# Reviewing a nanobody interface with beta-hydroxyacyl-ACP dehydratase

The target is beta-hydroxyacyl-ACP dehydratase from Gammaproteobacteria.

Target sequence: MQFSIPRDHPALPGHFPGQPIVPGVLLLERVFAAIAARAPVAGAAGPWRLPQVKFLQPLLPGQVARVELDGGDGGRWRFRVLRGDALLASGEVRA

Starting nanobody, numbered sequentially along the chain: DVQLVESGGGLVQAGGSLRLSCAASGFTFRAFLMYWGRQAPGKGREWVSGIYVDSNDTAYASSVKGRFTISRDNAKNTLYLQMNNLKPEDTALYYCARLFLDYSGGEFEVHRHWGQGTQVTVSS

Modelled complex:
């Protein structure tokens, strides 16, 4: 699933003013949407826990990123957020 | 305080259409991913469709793709679900939702604010 965060997103002015960077929470929201699209019952269940999240490189507004998912057995997913070949974030979701 | 109020449900014949609305208040609506879920009788709740800040950035469960269209009007703080070609299996209580993240104990948790729901009943 590809996405970008618009430059006028309401969360950006309060996050690194002058050189805005997409907050990690917005990346995690896109991870949830990707899981929910594949597993709608899990997508409506809650709460989800994220025992492991690493933010490795920033995403700037307007840059295109994508979510890649592995797993889903027993409500466990591994995710990666990528910009081209660059890994921006990775982790685990337990639904 | 967050409030989500769904409306537009009703009784409709198979093949018919309905448009659901969700009026939002108590938060900056345009900043949040919004979605619809549904719960059929005797079943667990399931995610139906989501929409991001950009109205062109949408996602759908496979069971509704091509028949349902999610949209939002950020000026009116309102989320919509256009449901076409309805089937008896679409009978459910439909909820809109906002996700929110909580961080405690070194771990993120994802929680949901749900509305009260609006009933959609599709007769054969």
């Amino acid at each position: 699933m590809q996405f970008s965060i618009p430059r006028d997103h309401p969360a950006l002015p309060g996050h690194f003013p002058g050189q805005p960077i997409v907050p990690g929470v917005l990346l995690l929201e896109r991870v949830f949407a990707a899981i929910a699209a594949r597993a709608p019952v899990a997508g409506a269940a809650g709460p989800w826990r994220l025992p492991q999240v690493k933010f490795l490189q920033p995403l700037l507004p307007g840059q295109v990123a994508r979510v890649e998912l592995d797993g889903g057995d027993g409500g466990r997913w591994r995710f990666r957020v990528l910009r081209g070949d660059a890994l921006l974030a990775s982790g685990e979701v337990r639904a | 305080d967050v409030q989500l109020v769904e409306s537009g449900g009703g009784l409709v014949q198979a093949g018919g259409s309905l448009r659901l609305s969700c009026a939002a208040s108590g938060f900056t609506f345009r900043a949040f991913l919004m979605y619809w879920g549904r719960q059929a009788p005797g079943k667990g709740r399931e995610w139906v469709s989501g929409i991001y800040v950009d109205s062109n950035d949408t996602a759908y469960a496979s069971s509704v793709k091509g028949r349902f269209t999610i949209s939002r009007d950020n000026a009116k703080n309102t989320l919509y679900l256009q449901m076409n070609n309805l089937k008896p299996e679409d009978t459910a209580l439909y909820y809109c939702a906002r996700l929110f993240l909580d961080y405690s104990g070194g771990e993120f948790e994802v929680h949901r604010h749900w509305g009260q729901g609006t009933q959609v009943t599709v007769s054969s």

All structures and binding outcomes described here come from computation, and none has been measured.

## CDR1 and CDR3 contacts

The first variant is R30M+A31H, in CDR1, where the binder's Arg30 and Ala31 both rest against target Pro10. This mutant should bind the target less avidly than the starting design, which remains the baseline. No reliable binding geometry emerges, so contacts cannot explain the loss or assign it to either replacement.

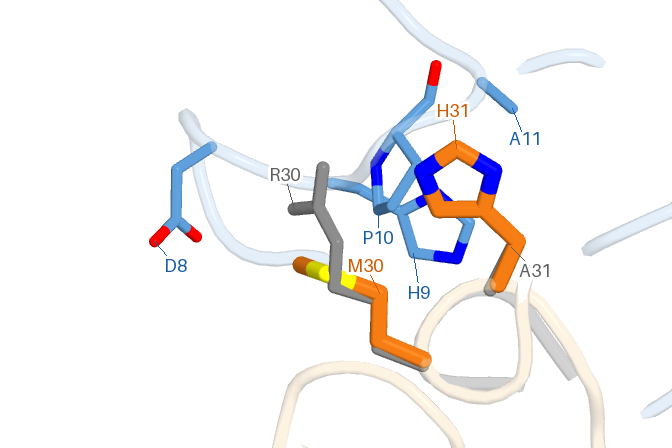
R30M+A31H is overlaid on the earlier pose, with old side chains in gray, new ones in orange, and target Asp8, His9, Pro10 and Ala11 in blue. Throughout, dashed lines are the polar contacts of just the one model drawn; the text goes by what most predictions agree on, which may be fewer bonds.

L99I+F108S+R112E alters CDR3. Binder Leu99 lies against target Phe32, binder Phe108 contacts target Leu50 and pairs with its backbone, and binder Arg112 hydrogen-bonds to the target backbone at Gly43 and Ala45. Introduced together, these replacements give a predicted affinity that is severely compromised. The complex cannot be modelled with confidence. Lost hydrophobic bulk and an acid facing backbone carbonyls are both plausible causes.

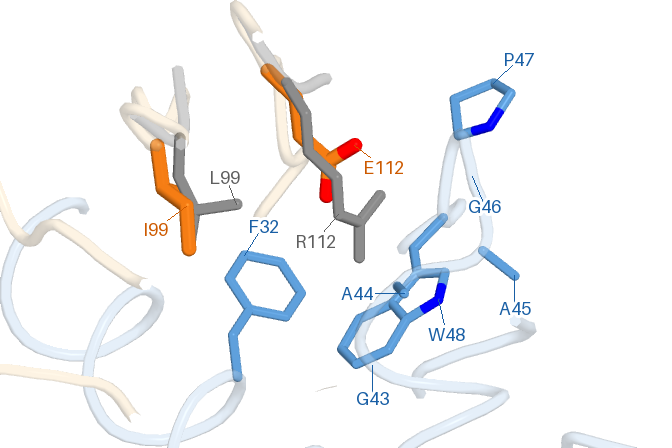
R112E and L99I are overlaid on the earlier pose, near target Phe32 and Gly43 through Trp48.

## CDR2 and the target helix

Consider Y52F, in CDR2, where the binder's tyrosine lies against Arg30 and Ala33 of a target helix. Relative to the baseline, predicted affinity is raised, and Y52F is carried forward. The phenylalanine keeps the same partners, which suggests that the ring does the useful work and that the hydroxyl is costly to bury.

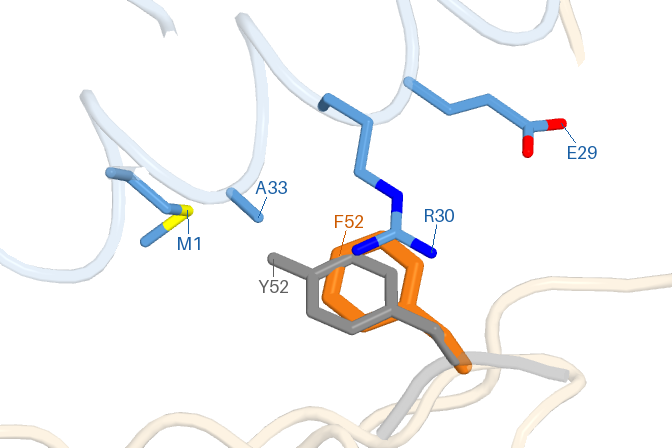
Y52F is shown with target Met1, Glu29, Arg30 and Ala33.

R30F+D57W+L99I replaces binder Arg30, which now only grazes target Pro10, binder Asp57, which forms a salt bridge with target Arg30, and binder Leu99, which meets target Phe32. The mutant should bind less avidly than the baseline. The tryptophan reaches target Met1, Phe3 and Ala33, but neither the phenylalanine nor the isoleucine holds a stable contact. The added packing may not repay the lost salt bridge and leucine contact.

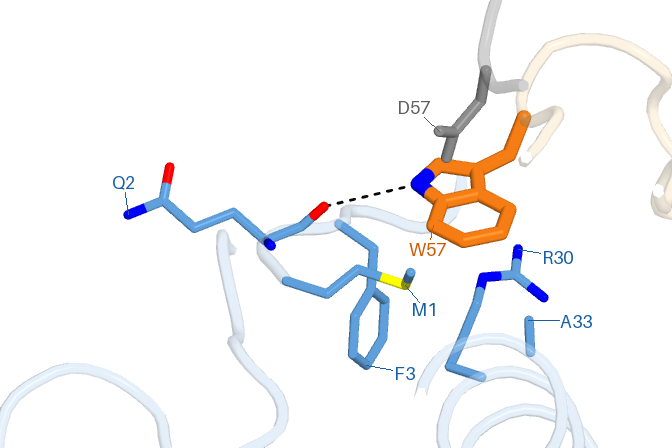
D57W is shown with target Met1, Phe3, Arg30 and Ala33.

R30P+F52P puts prolines at binder Arg30, marginally touching target Pro10, and binder Phe52, seated on target Arg30 and Ala33. Introduced into the binder, the pair gives a modelled affinity that is compromised. Binder Pro30 stays marginal, and binder Pro52 keeps only target Arg30. Binder Asp54 gains a salt bridge to that arginine and binder Asp57 meets target Phe3, but losing the ring or constraining the loops probably costs more.

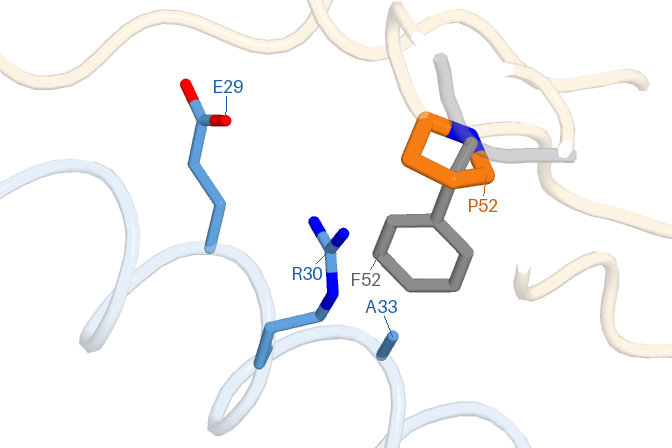
F52P is shown with target Glu29, Arg30 and Ala33.

## The target's loops and neighbouring strand

Consider V53S+R112Q. Binder Val53 touches target His9 and Pro10, while binder Arg112 hydrogen-bonds to the target backbone at Gly43, Ala45 and Gly46. Relative to the baseline, computed affinity is raised, and both replacements are kept. The serine hydrogen-bonds to target His9 and the glutamine to the backbone of target Ala45. Binder Asp54 also gains a salt bridge with target Arg30, and binder Val110 reaches target Leu50. Neutral polar groups may suit these loops, though neither replacement can be credited alone.

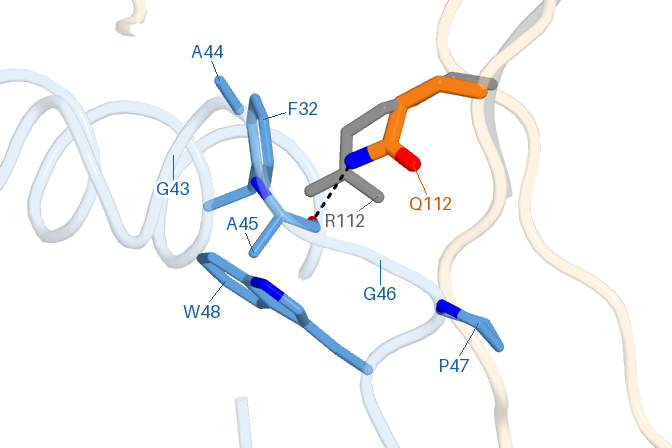
R112Q is shown with target Phe32 and Gly43 through Trp48.

E109D shortens a CDR3 acid that at this stage only brushes target Trp48 and Arg49. The E109D mutant should bind less avidly than the baseline. The aspartate is equally peripheral, but binder Val110 loses its contact with target Leu50. Aspartate tends to disfavor extended backbones, so it may unsettle this segment's pairing with the target strand.

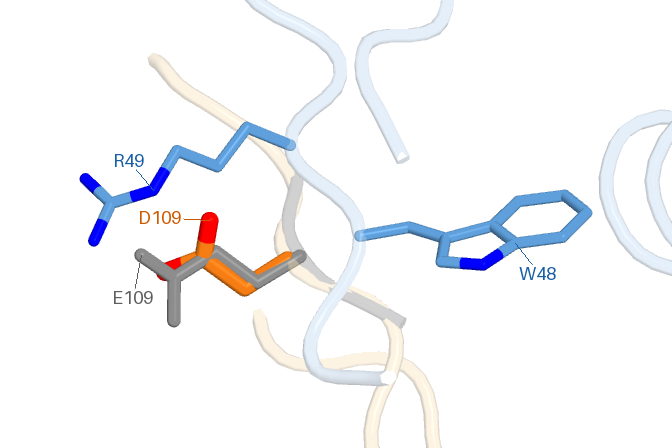
E109D is shown with target Trp48 and Arg49.

## Around the helix and the hydrophobic patch

L33Y+F108Y changes binder Leu33, which sits against target Glu29, and binder Phe108, now nestled among target Leu28, Val53 and Phe55. Introduced into the binder, the tyrosines give an expected affinity that is compromised. Binder Tyr108 keeps those partners and the backbone bond to target Leu50, while binder Tyr33 adds target Phe32 and Ala33. In the binder's framework, however, Arg45 loses target Ala44 and Trp47 loses target Phe32. Crowding at the helix or a hydroxyl in a nonpolar patch could be responsible.

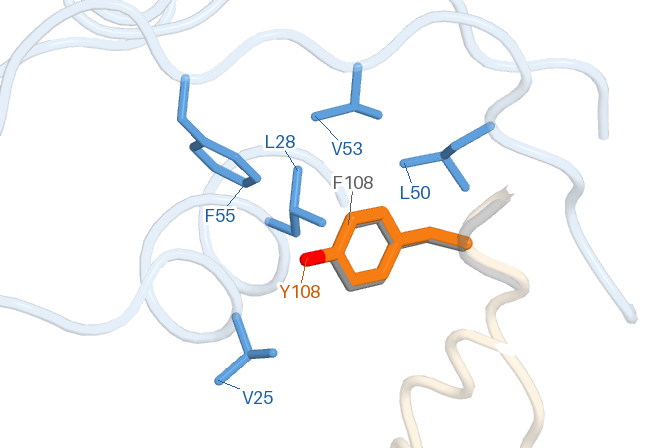
F108Y is shown with target Val25, Leu28, Leu50, Val53 and Phe55.

Consider F52W, which enlarges the binder ring lying on target Arg30 and Ala33. Relative to the baseline, predicted affinity is lowered. Tryptophan touches the same residues, so the contacts leave the result unexplained. Since tyrosine also trails phenylalanine, the site seems to prefer a compact, wholly nonpolar ring.

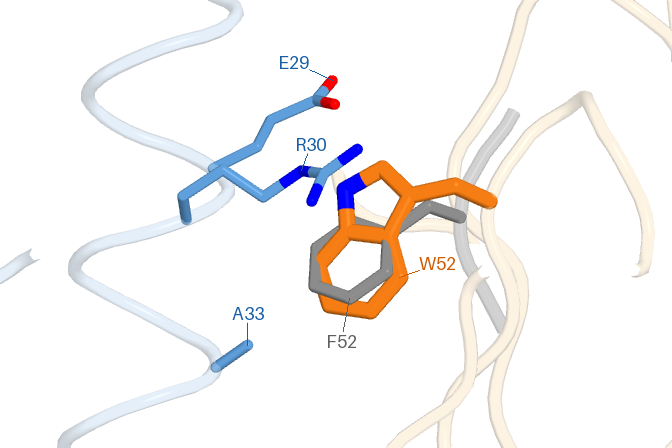
F52W is shown with target Glu29, Arg30 and Ala33.

L33Y+D57E+V110A alters binder Leu33, beside target Glu29, binder Asp57, paired with target Arg30, and binder Val110, which contacts target Phe32, Trp48 and Leu50. The mutant should bind less avidly than the baseline. The tyrosine adds target Ala33 and the glutamate keeps the salt bridge. The alanine retains a backbone bond to target Trp48 but packs only against target Phe32. Binder Phe108 gains packing with target Leu50, while binder Trp47 loses target Phe32 and binder Asp54 loses its salt bridge. Thinner hydrophobic packing is one likely contributor.

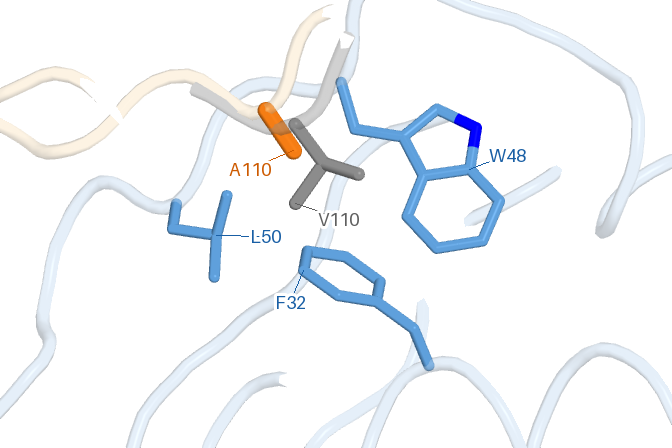
V110A is shown with target Phe32, Trp48 and Leu50.

S55D places a charge at a CDR2 serine with no lasting target contact. Introduced into the binder, it gives a predicted affinity that is essentially conserved, and the baseline stands. The aspartate finds no steady partner either, probably because it faces solvent.

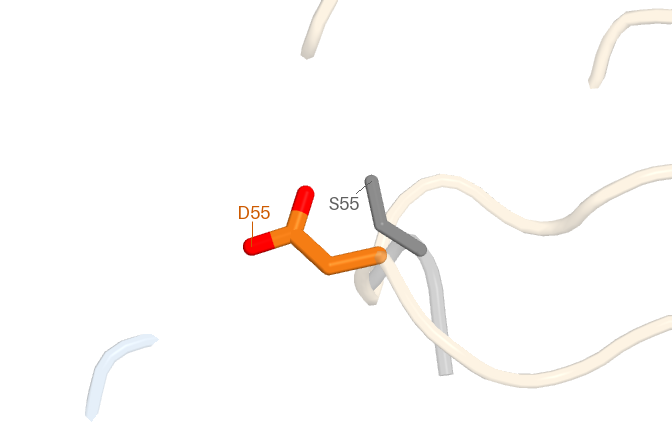
S55D is shown with no target residue close enough to draw.

Consider L33Y+D54G+F108W. Binder Leu33 meets target Glu29, binder Asp54 touches target Pro6 and bridges to target Arg30, and binder Phe108 covers target Leu28, Val53 and Phe55. Modelled affinity is neither appreciably raised nor lowered, so the baseline is retained. The tryptophan adds target Val25 and the tyrosine adds target Phe32 and Ala33. The glycine gives up the salt bridge, and target Arg30 gains a hydrogen bond with binder Ser55 while losing packing with binder Asp57. Binder Arg45 and Trp47 again lose target Ala44 and Phe32, respectively. Gains and losses may cancel.

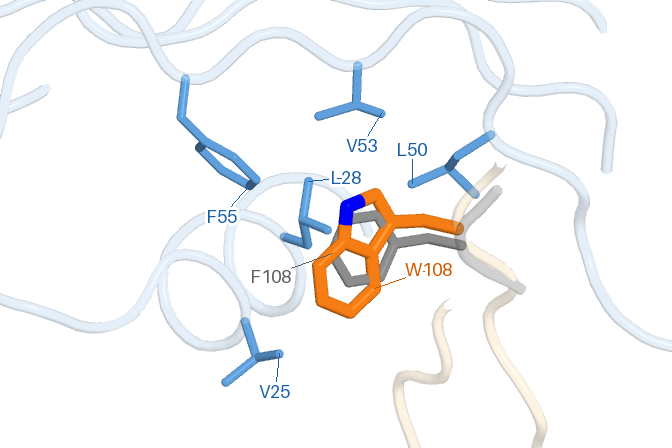
F108W is shown with target Val25, Leu28, Leu50, Val53 and Phe55.

## CDR3 between helix and strand

V110Y enlarges the binder valine that touches target Phe32, Trp48 and Leu50. The V110Y mutant should bind about as the baseline does, and it is not adopted. The tyrosine keeps those contacts, adds target Leu28 and Val93, and hydrogen-bonds to the target backbone at Leu28 and Phe32. Binder Phe108 gains packing with target Leu50, but binder Trp47 loses target Phe32. The cost of accommodating the ring may offset its extra contacts.

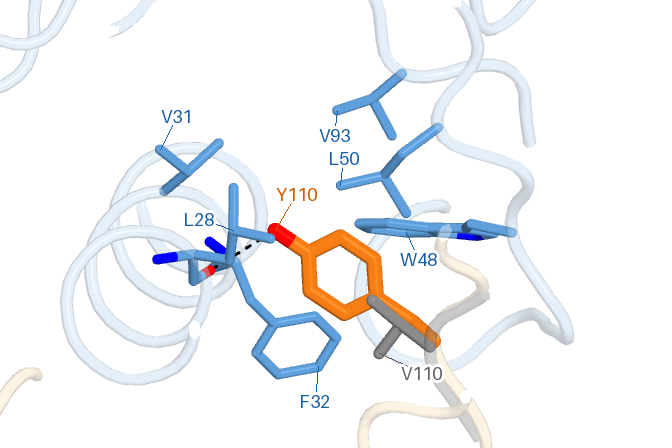
V110Y is shown with target Leu28, Phe32, Trp48, Leu50 and Val93.

D57S+F108W+E109I replaces binder Asp57, salt-bridged to target Arg30, binder Phe108, on the hydrophobic patch, and binder Glu109, which skims target Trp48 and Arg49. Introduced together, they give a predicted affinity that is improved, and this becomes the baseline. The serine hydrogen-bonds to target Arg30, and the tryptophan again adds target Val25. The isoleucine and binder Glu107 lie against target Arg49, while binder His111 leaves target Pro47. Broader nonpolar coverage is a reasonable explanation, although the individual contributions are unresolved.

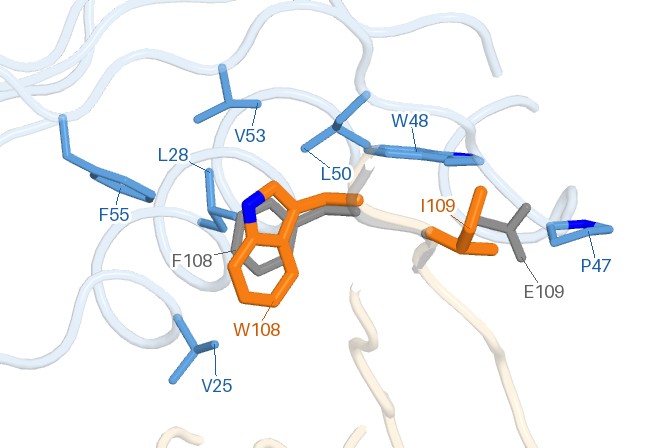
F108W and E109I are shown with target Val25, Leu28, Trp48, Leu50, Val53 and Phe55.

Consider D54G+L101W+I109E. Binder Asp54 engages target Pro6 and Arg30, binder Leu101 touches target Leu28, and binder Ile109 rests on target Arg49. Relative to the baseline, expected affinity is lowered. The tryptophan spreads over target Val25, Leu28, Glu29 and Leu50, but the glycine and glutamate make only glancing contact. Contacts return at target Pro10 and Pro47, while binder Phe52 loses target Glu29 and binder Val110 loses target Phe32. Giving up the salt bridge and the isoleucine's packing may explain the decline.

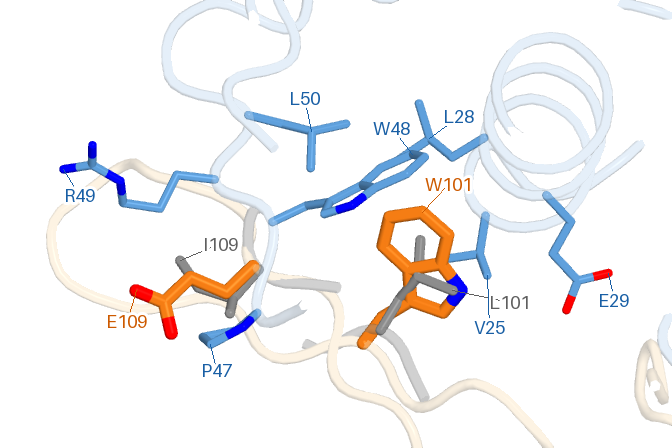
L101W and I109E are shown with target Val25, Leu28, Glu29, Trp48, Arg49 and Leu50.

L101W alone replaces the binder leucine beside target Leu28. This mutant should bind much as the baseline does, and it is not carried forward. The ring adds target Val25 and Leu50, and CDR1 gains contacts with target Pro10 and Glu29, but binder Ile109 loses target Arg49 and binder Val110 loses target Phe32. This apparently even trade suggests that the preceding loss involves D54G, I109E or both.

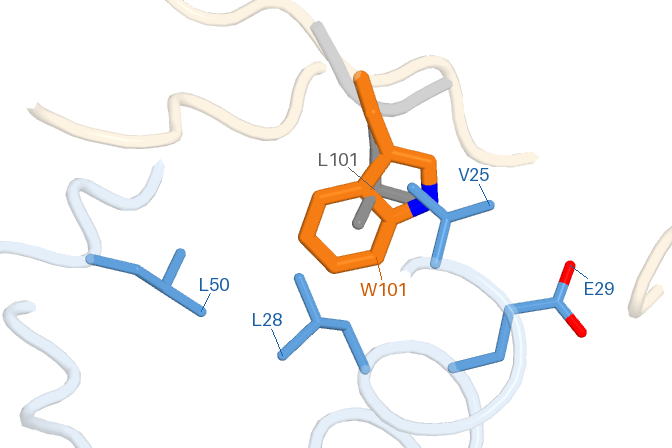
L101W is shown with target Val25, Leu28, Glu29 and Leu50.

L99Y changes the binder leucine lying against target Glu29 and Phe32. Introduced into the binder, it gives a computed affinity that is compromised. The tyrosine keeps target Phe32 and trades target Glu29 for a hydrogen bond to the backbone of target Gly43. Other binder contacts form at target Pro10, Glu29 and Pro40, but binder Tyr35 and Trp47 lose target Phe32, and binder Arg45 loses target Ala44. The larger ring probably displaces its neighbours.

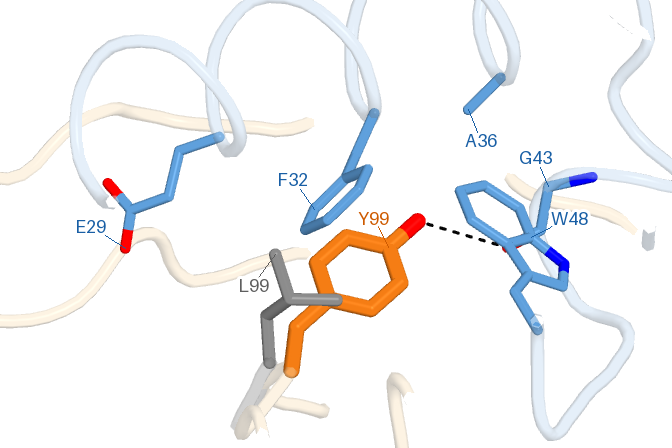
L99Y is shown with target Glu29, Phe32, Ala36, Gly43 and Trp48.

## The whole interface

The best design carries Y52F+V53S+D57S+F108W+E109I+R112Q. It is predicted to bind far better than the starting nanobody, and its interface is modelled with confidence.

Final sequence: DVQLVESGGGLVQAGGSLRLSCAASGFTFRAFLMYWGRQAPGKGREWVSGIFSDSNSTAYASSVKGRFTISRDNAKNTLYLQMNNLKPEDTALYYCARLFLDYSGGEWIVHQHWGQGTQVTVSS

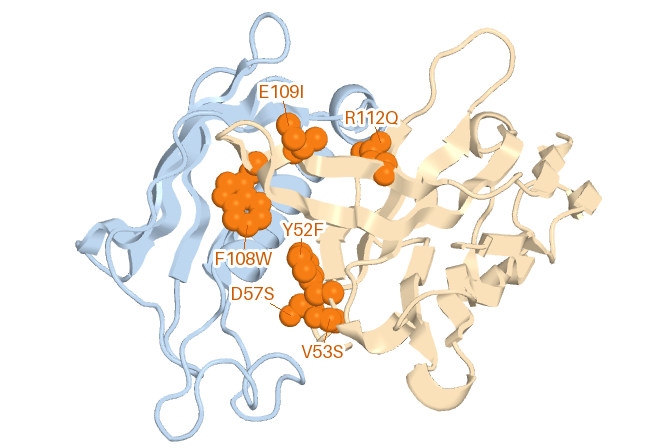
The final complex is shown with the target in pale blue, the binder in pale orange and the changed side chains as orange spheres.

The predictions favor a CDR3 that pairs with the target strand, through backbone bonds from binder positions 108 and 110 to target Leu50 and Trp48. The preferred combination has binder Trp108 covering target Val25, Leu28, Val53 and Phe55, with binder Ile109 and Glu107 offering packing and opposite charge to target Arg49. Binder Tyr35, Trp47, Leu99 and Val110 enclose target Phe32, and the framework also holds the region around target Pro40.

In CDR2, they favor a plain phenyl ring at binder position 52 against the helix, with binder Asp54 and Ser57 as polar partners for target Arg30. Neutral hydrogen bonders, binder Ser53 and Gln112, appear to suit target His9 and the backbone around target Ala45.

They argue against tyrosine or tryptophan at binder position 52, tyrosine at 99 and aspartate at 109. Small side chains at binder positions 108 or 110 and an acid at 112 are also suspect, though seen only alongside other replacements. Extra bulk at binder positions 101 or 110 brings no predicted gain, and variants that disturb the existing packing around target Phe32 at best break even.